An arginine projected from a strand at this site on Fe2+ transport system protein A, from Gammaproteobacteria, offering a positive charge beside exposed backbone and a patch of leucines. The binder was an antibody Fv, with its heavy chain (HC) and light chain (LC) each numbered sequentially. The structures and binding effects described here, however plausible, were computed and not measured.

Target sequence: MSTFEHKPFPLALAQESERVKVHLLRGGKSLEMRLTSLGLNVGCELIVLHRKGADLVVIRADSRLALGAGMAQKIMVVREGAAASRH

Starting design: VH: QVQLQESGPGLVKPSETLSLTCTVSGGSVLIRNFELGWIRQPPGKGLEWIGSIDYSRNTYYNPSLKSRVTISVDTSKNQFSLKMNSMTAADTAVYYCARLAKIIFLFGGESITLIVDYWGQGTLVTVSS VL: QSALTQPPSVSGAPGQRVAISCTGSSAYIGDDNYVHWYQQLPRTAPKLLIYGGSWRPSGVPDRFSGSQSGTSASLVITGLQPEDEADYFCQSFNDSRHVVVFGTGTKVTVL

In silico complex, binder last:
Amino acid sequence: MSTFEHKPFPLALAQESERVKVHLLRGGKSLEMRLTSLGLNVGCELIVLHRKGADLVVIRADSRLALGAGMAQKIMVVREGAAASRH
Amino acid sequence: QVQLQESGPGLVKPSETLSLTCTVSGGSVLIRNFELGWIRQPPGKGLEWIGSIDYSRNTYYNPSLKSRVTISVDTSKNQFSLKMNSMTAADTAVYYCARLAKIIFLFGGESITLIVDYWGQGTLVTVSS
Amino acid sequence: QSALTQPPSVSGAPGQRVAISCTGSSAYIGDDNYVHWYQQLPRTAPKLLIYGGSWRPSGVPDRFSGSQSGTSASLVITGLQPEDEADYFCQSFNDSRHVVVFGTGTKVTVL
Repeated sequence: MSTFEHKPFPLALAQESERVKVHLLRGGKSLEMRLTSLGLNVGCELIVLHRKGADLVVIRADSRLALGAGMAQKIMVVREGAAASRH
Repeated sequence: QVQLQESGPGLVKPSETLSLTCTVSGGSVLIRNFELGWIRQPPGKGLEWIGSIDYSRNTYYNPSLKSRVTISVDTSKNQFSLKMNSMTAADTAVYYCARLAKIIFLFGGESITLIVDYWGQGTLVTVSS
Repeated sequence: QSALTQPPSVSGAPGQRVAISCTGSSAYIGDDNYVHWYQQLPRTAPKLLIYGGSWRPSGVPDRFSGSQSGTSASLVITGLQPEDEADYFCQSFNDSRHVVVFGTGTKVTVL
């Protein structure tokens, strides 16, 4: 169990510049397969680049993905940023 | 921080070939989901994309310039280059090297775009006798 | 003939609202073609201002906004400031042709 893991929350609620890790994909197999083909699988790290309401642009590795609120609501994440800044 | 710097001659004679090089620092010249390209701007006029090269070394060119443009990359020097044949006075412009970032929009369907996320300082190329 | 057309110039007094249009054919502005905007200050390289029709990168003031509908896009500057005096270019990308196109450019003058 990681000492810096937090309660999972929807990606749609993440703030700009926040580093998060995908914890769970919910929303059915078709959506899960599509997100996995784009590299948005469980365990991947994302940085929130920009927000517009609940719509997001995230960075995954070097890919930039613009996600609508509906999709972002179905991607559960945990925070990474505070633990990384401590060392 | 990624930086792009153009180098090459500022003066080219009519009918001759322009050769420009862009040196990339603070990052690799070939990165997935990015293209390296050239954009020019005649004095007092607008921007024109010349062409770009992707991670797999596929080249893409403005159809109006395609017959006389070649873009290439040299990974050992972390550089990429523009060759443009048969220069005329109409080709006098500031030439920018650029990095273009791919964005995938997932609203309904899937659409792909390119934005220019880094620009060089630009170098003036004058075509004159 | 340019693929993306902008008015050559617009002007406003400090504090006013100005709008810049960008129009083109469905090959360059439409459901599959997002419009991006660049600001070019005198004697400098352009800088990304708005992308994807309406997203604002970090560091760009919220008085800059973008929208897109049909074959037209708009950049709006509210609360116009003297430092907003610059050239503004729209840009789009046609994925099937792999072509980057820029608009004709608009000079914004602050009175």

In the starting design, which served as the initial template, CDR-H3 paired its backbone with the target strand at R64 and A66. CDR-H1 reached target D62 and S63, while the LC covered the strands running from H50 to V57.

The first mutant was HC I104F+L106I. Both original residues made backbone hydrogen bonds to the target strand, with I104 resting on target L65 and L106 on L38, L67 and M71. Following these mutations, the complex showed impaired predicted binding. The old contacts survived, HC I106 also reached L65, and HC E110 formed a salt bridge with target R34, so the contacts did not explain the loss.

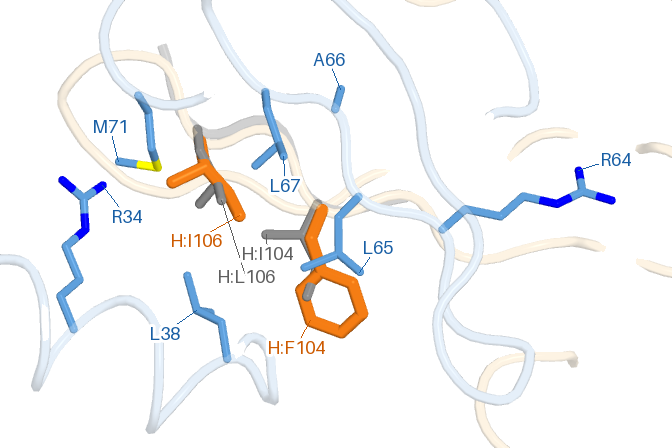
HC I104F+L106I near target L38, L65, L67 and M71, with old side chains in gray, new ones in orange and target residues in blue. Throughout, dashed lines are the polar contacts of just the one model drawn; the discussion ignores those that don't recur across predictions.

HC I104F alone replaced the isoleucine that lay against target L65 and paired with R64 and A66. It was flagged as probably looser than the template. Phenylalanine kept the same contacts, but its ring may have suited the strand less well than a compact, β-branched side chain.

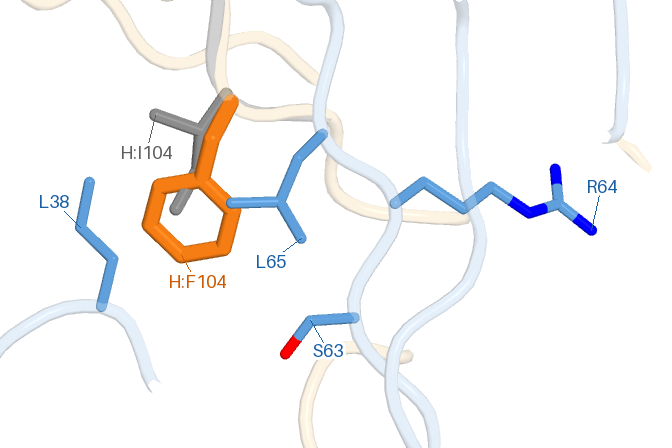
HC I104F with target L38, S63, R64 and L65.

LC Y28F changed a CDR-L1 tyrosine with no lasting target contact. The predicted call was no effect on binding. Phenylalanine also stayed clear of the target, and the loss of a hydrogen bond from LC S58 to target H50 carried no evident cost.

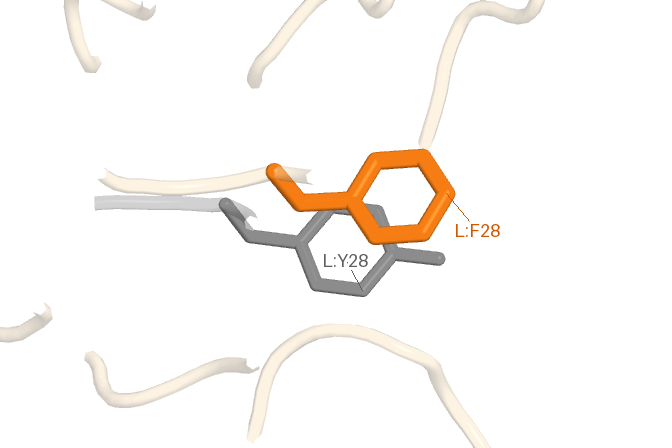
LC Y28F, with no target residue close enough to be drawn.

HC F105L replaced the ring that covered target A66. Against the template, this mutant was probably the weaker binder. Leucine only grazed A66, and although HC L106 gained target L65, contacts with D62 and H50 were lost elsewhere. A broad ring may have been needed to reach so small a side chain.

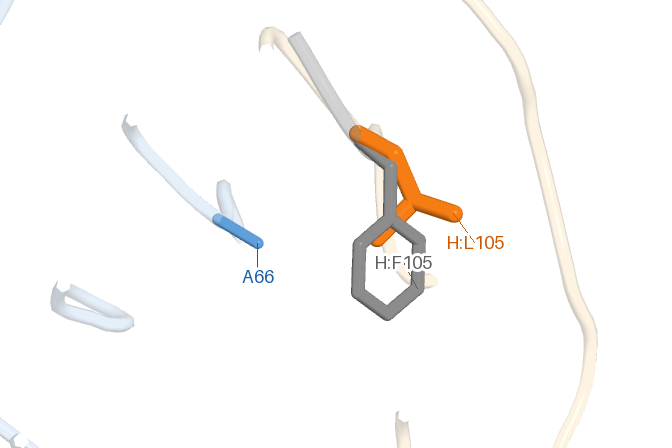
HC F105L with target A66.

HC I104F+LC W55F combined the substitution beside target L65 with a change to the tryptophan lying across H50, R51, K52, D55 and V57. With both in the sequence, predicted affinity was essentially unchanged. HC F104 left L65, LC F55 added target L56, and LC S54 lost its hydrogen bond to K52, while HC E110 paired with R34. Since I104F alone had been unfavorable, W55F may have offset it.

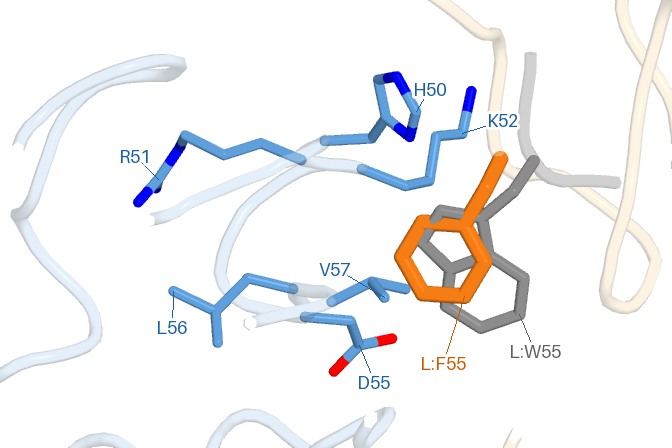
LC W55F with target H50, R51, K52, D55, L56 and V57.

HC R32K+LC W55F altered an arginine that just brushed target D62, along with the same tryptophan over H50 to V57. Predicted binding went up, and this mutant became the template. HC K32 remained marginal, while LC F55 exchanged target H50 for L56. HC F34 gained target R64, as HC I31 left D62 and LC S54 lost its bond to K52. The smaller ring may have settled better against the strands, although neither mutation was tested alone.

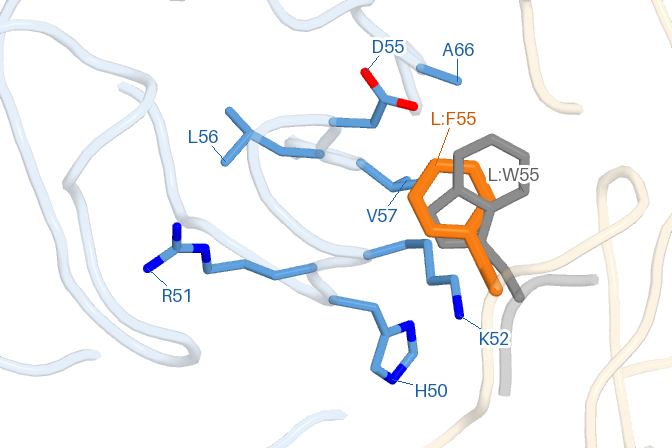
LC W55F amid target H50, R51, K52, D55, L56, V57 and A66.

HC D117S+LC Y51K replaced an aspartate that formed a salt bridge with target R64 and a framework tyrosine that hydrogen-bonded to H50 and leaned on H50 and V57. The modelled complex showed severely impaired binding. Serine made no stable contact, and lysine held H50 but lost V57. Removing an acid and adding a base probably suited this basic surface poorly, even though HC R99 no longer sat near R64. The cost could not be divided between the mutations.

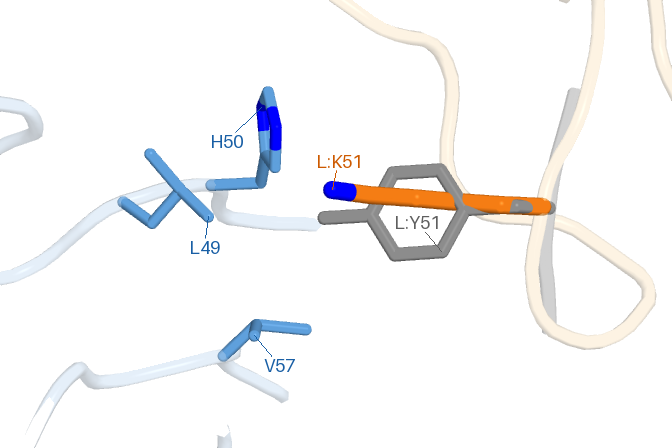
LC Y51K with target L49, H50 and V57.

HC N33S+F107Y changed an asparagine hydrogen-bonded to target S63 and the backbone of D62, plus a ring touching D55, A66, L67 and G68. The pair came out as probably indistinguishable from the template. Serine kept the D62 bond but lost S63, and tyrosine kept everything except D55. The lost contacts appeared dispensable in this combination.

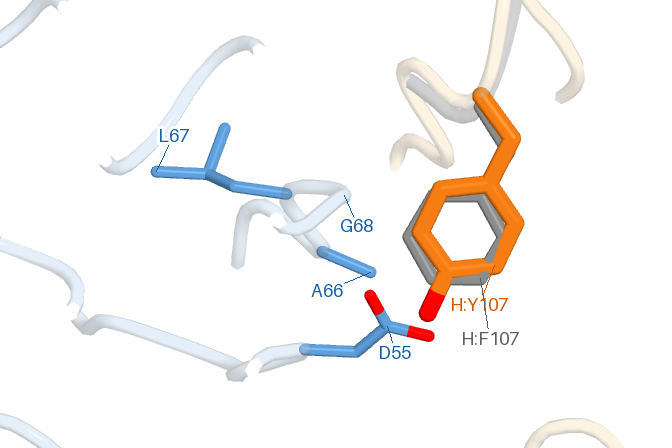
HC F107Y with target D55, A66, L67 and G68.

HC K32R+Y55D reverted the lysine at the fringe of target D62 and replaced a CDR-H2 tyrosine with no regular target contact. The prediction was that this did little to binding. Arginine hardly reached D62, and the new aspartate found no partner. This hinted that LC W55F had supplied the earlier gain, though the accompanying HC Y55D left that uncertain.

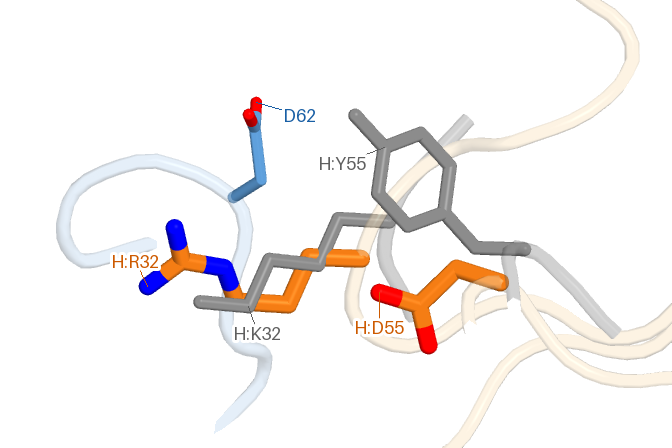
HC K32R+Y55D with target D62.

HC I104G removed the side chain resting on target L65. Compared with the template, the mutant was probably the poorer binder. The backbone bonds to R64 and A66 persisted and HC E110 touched target L38, but the L65 contact vanished. Lost hydrophobic packing and a more flexible strand were both plausible causes.

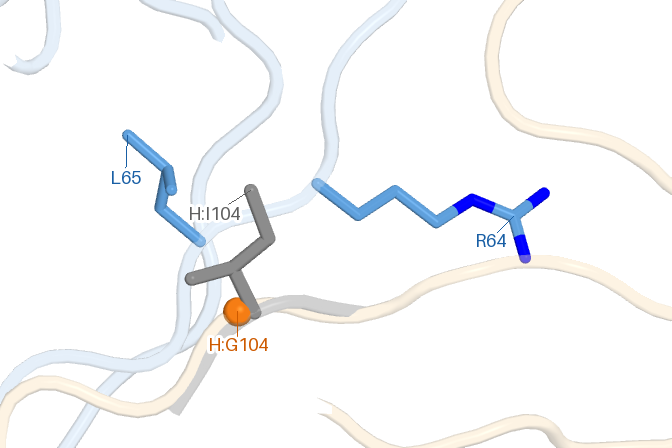
HC I104G with target R64 and L65.

HC F105Y added a hydroxyl to the ring over target A66. Once it was in place, computed affinity was lower. Tyrosine still covered A66, but HC F107 lost target D55 and the salt bridge between HC D117 and R64 broke. Accommodating the hydroxyl may have shifted the loop. Taken with F105L, this suggested a need for a ring that was also nonpolar.

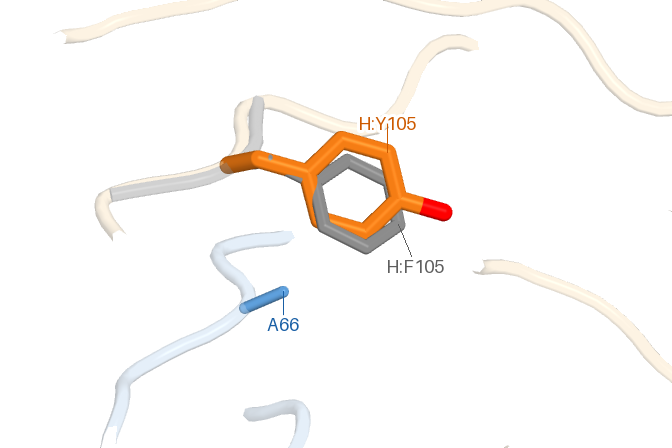
HC F105Y with target A66.

HC N33T returned to the asparagine bonded to target S63 and the D62 backbone. Predicted binding stayed put. Threonine retained the D62 bond and lay against both residues without a hydrogen bond to S63. As with serine, a small polar side chain seemed sufficient.

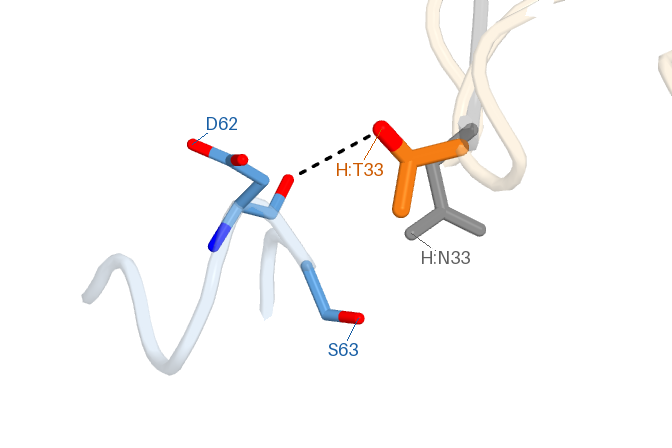
HC N33T with target D62 and S63.

HC I104V shortened the side chain on target L65 by one carbon. Following this mutation, the complex showed about the same predicted binding. Valine preserved the L65 contact and the backbone pairing. Unlike glycine and phenylalanine, it shared isoleucine's compact β-branched shape, which generally favors strands and may have explained the tolerance.

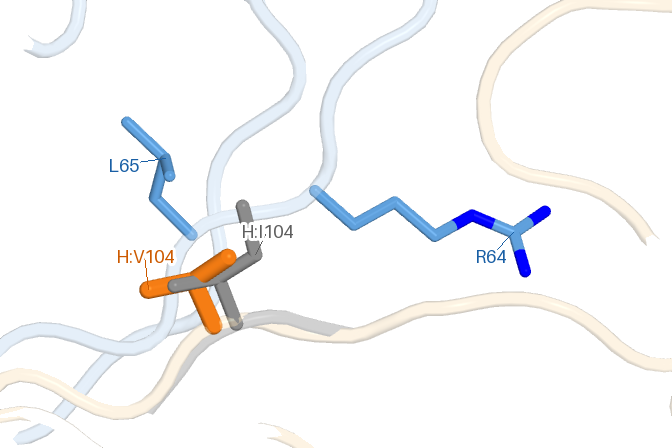
HC I104V with target R64 and L65.

HC Y118S replaced a tyrosine at the base of CDR-H3 that had no consistent target contact. It was flagged as probably level with the template. Serine made no such contact either, so the position seemed peripheral.

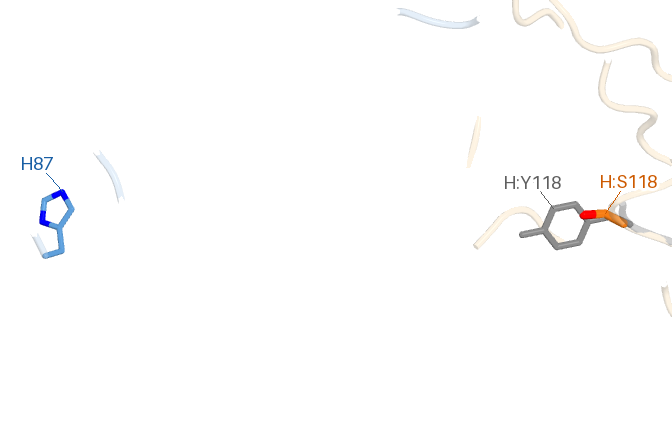
HC Y118S with target H87.

HC G109F+LC F55E changed a glycine whose backbone hydrogen-bonded to target R34 and the ring spanning R51, K52, D55, L56 and V57. The predicted call was sharply reduced binding. The complex could not be modelled with confidence, so no new contacts could be assigned. Bulk at the glycine may have distorted the loop, or glutamate may have sacrificed packing while placing a like charge near target D55.

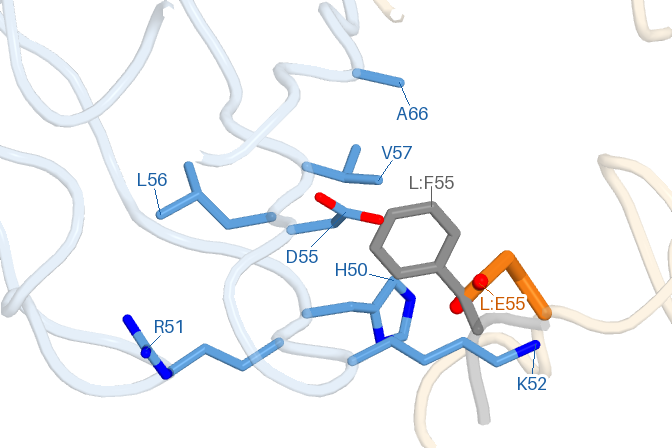
LC F55E with target H50, R51, K52, D55, L56, V57 and A66.

LC P57E replaced a CDR-L2 proline that only skimmed target H50. Versus the template, this mutant was probably the stronger binder, and it was carried forward. Glutamate formed a salt bridge with target R64, which no longer sat near the like charge of HC R99. R64 lost its contact with HC F34 and its backbone bond to HC I104, while HC N33, F34 and L106 gained packing on S63, D62 and L65, respectively. Better charge pairing around the arginine was the likely benefit.

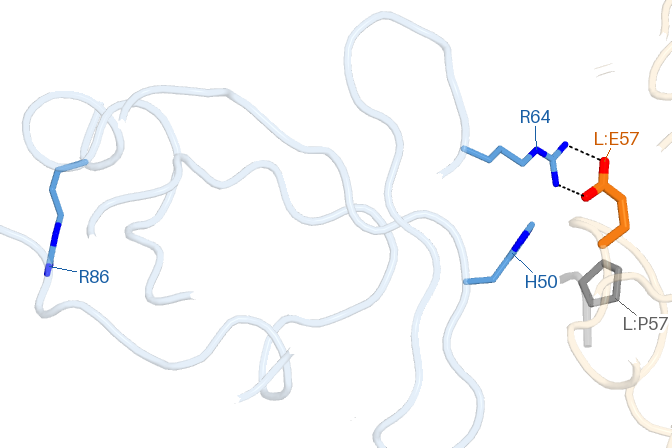
LC P57E with target H50, R64 and R86.

The best design overall carried HC R32K+LC W55F+LC P57E. It had a confidently modelled interface and was predicted to bind far better than the starting design.

Final design: VH: QVQLQESGPGLVKPSETLSLTCTVSGGSVLIKNFELGWIRQPPGKGLEWIGSIDYSRNTYYNPSLKSRVTISVDTSKNQFSLKMNSMTAADTAVYYCARLAKIIFLFGGESITLIVDYWGQGTLVTVSS VL: QSALTQPPSVSGAPGQRVAISCTGSSAYIGDDNYVHWYQQLPRTAPKLLIYGGSFRESGVPDRFSGSQSGTSASLVITGLQPEDEADYFCQSFNDSRHVVVFGTGTKVTVL

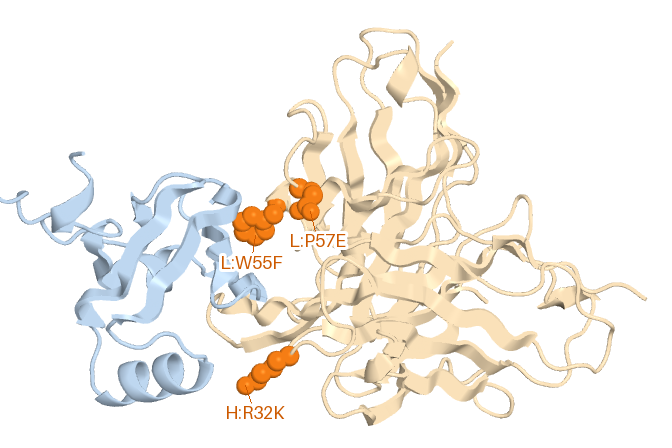
The final complex, with the target in pale blue, the binder in pale orange and side chains that differ from the start as orange spheres.

The predictions favored a CDR-H3 that paired with the target backbone around A66 and laid hydrophobic side chains on L38, L65 and L67. That meant isoleucine or valine at HC 104 and phenylalanine at HC 105, with L106 and an aromatic residue at HC 107 alongside. On the LC, they favored glutamate at 57 to meet target R64, phenylalanine at 55 over R51 to V57, and keeping Y51 against H50, although the evidence for the last two came from combined mutations. HC 33 accepted small polar residues, and HC 118 and LC 28 tolerated the changes tried. The mutations to avoid were glycine or phenylalanine at HC 104, leucine or tyrosine at HC 105, and above all the pairs HC D117S+LC Y51K and HC G109F+LC F55E.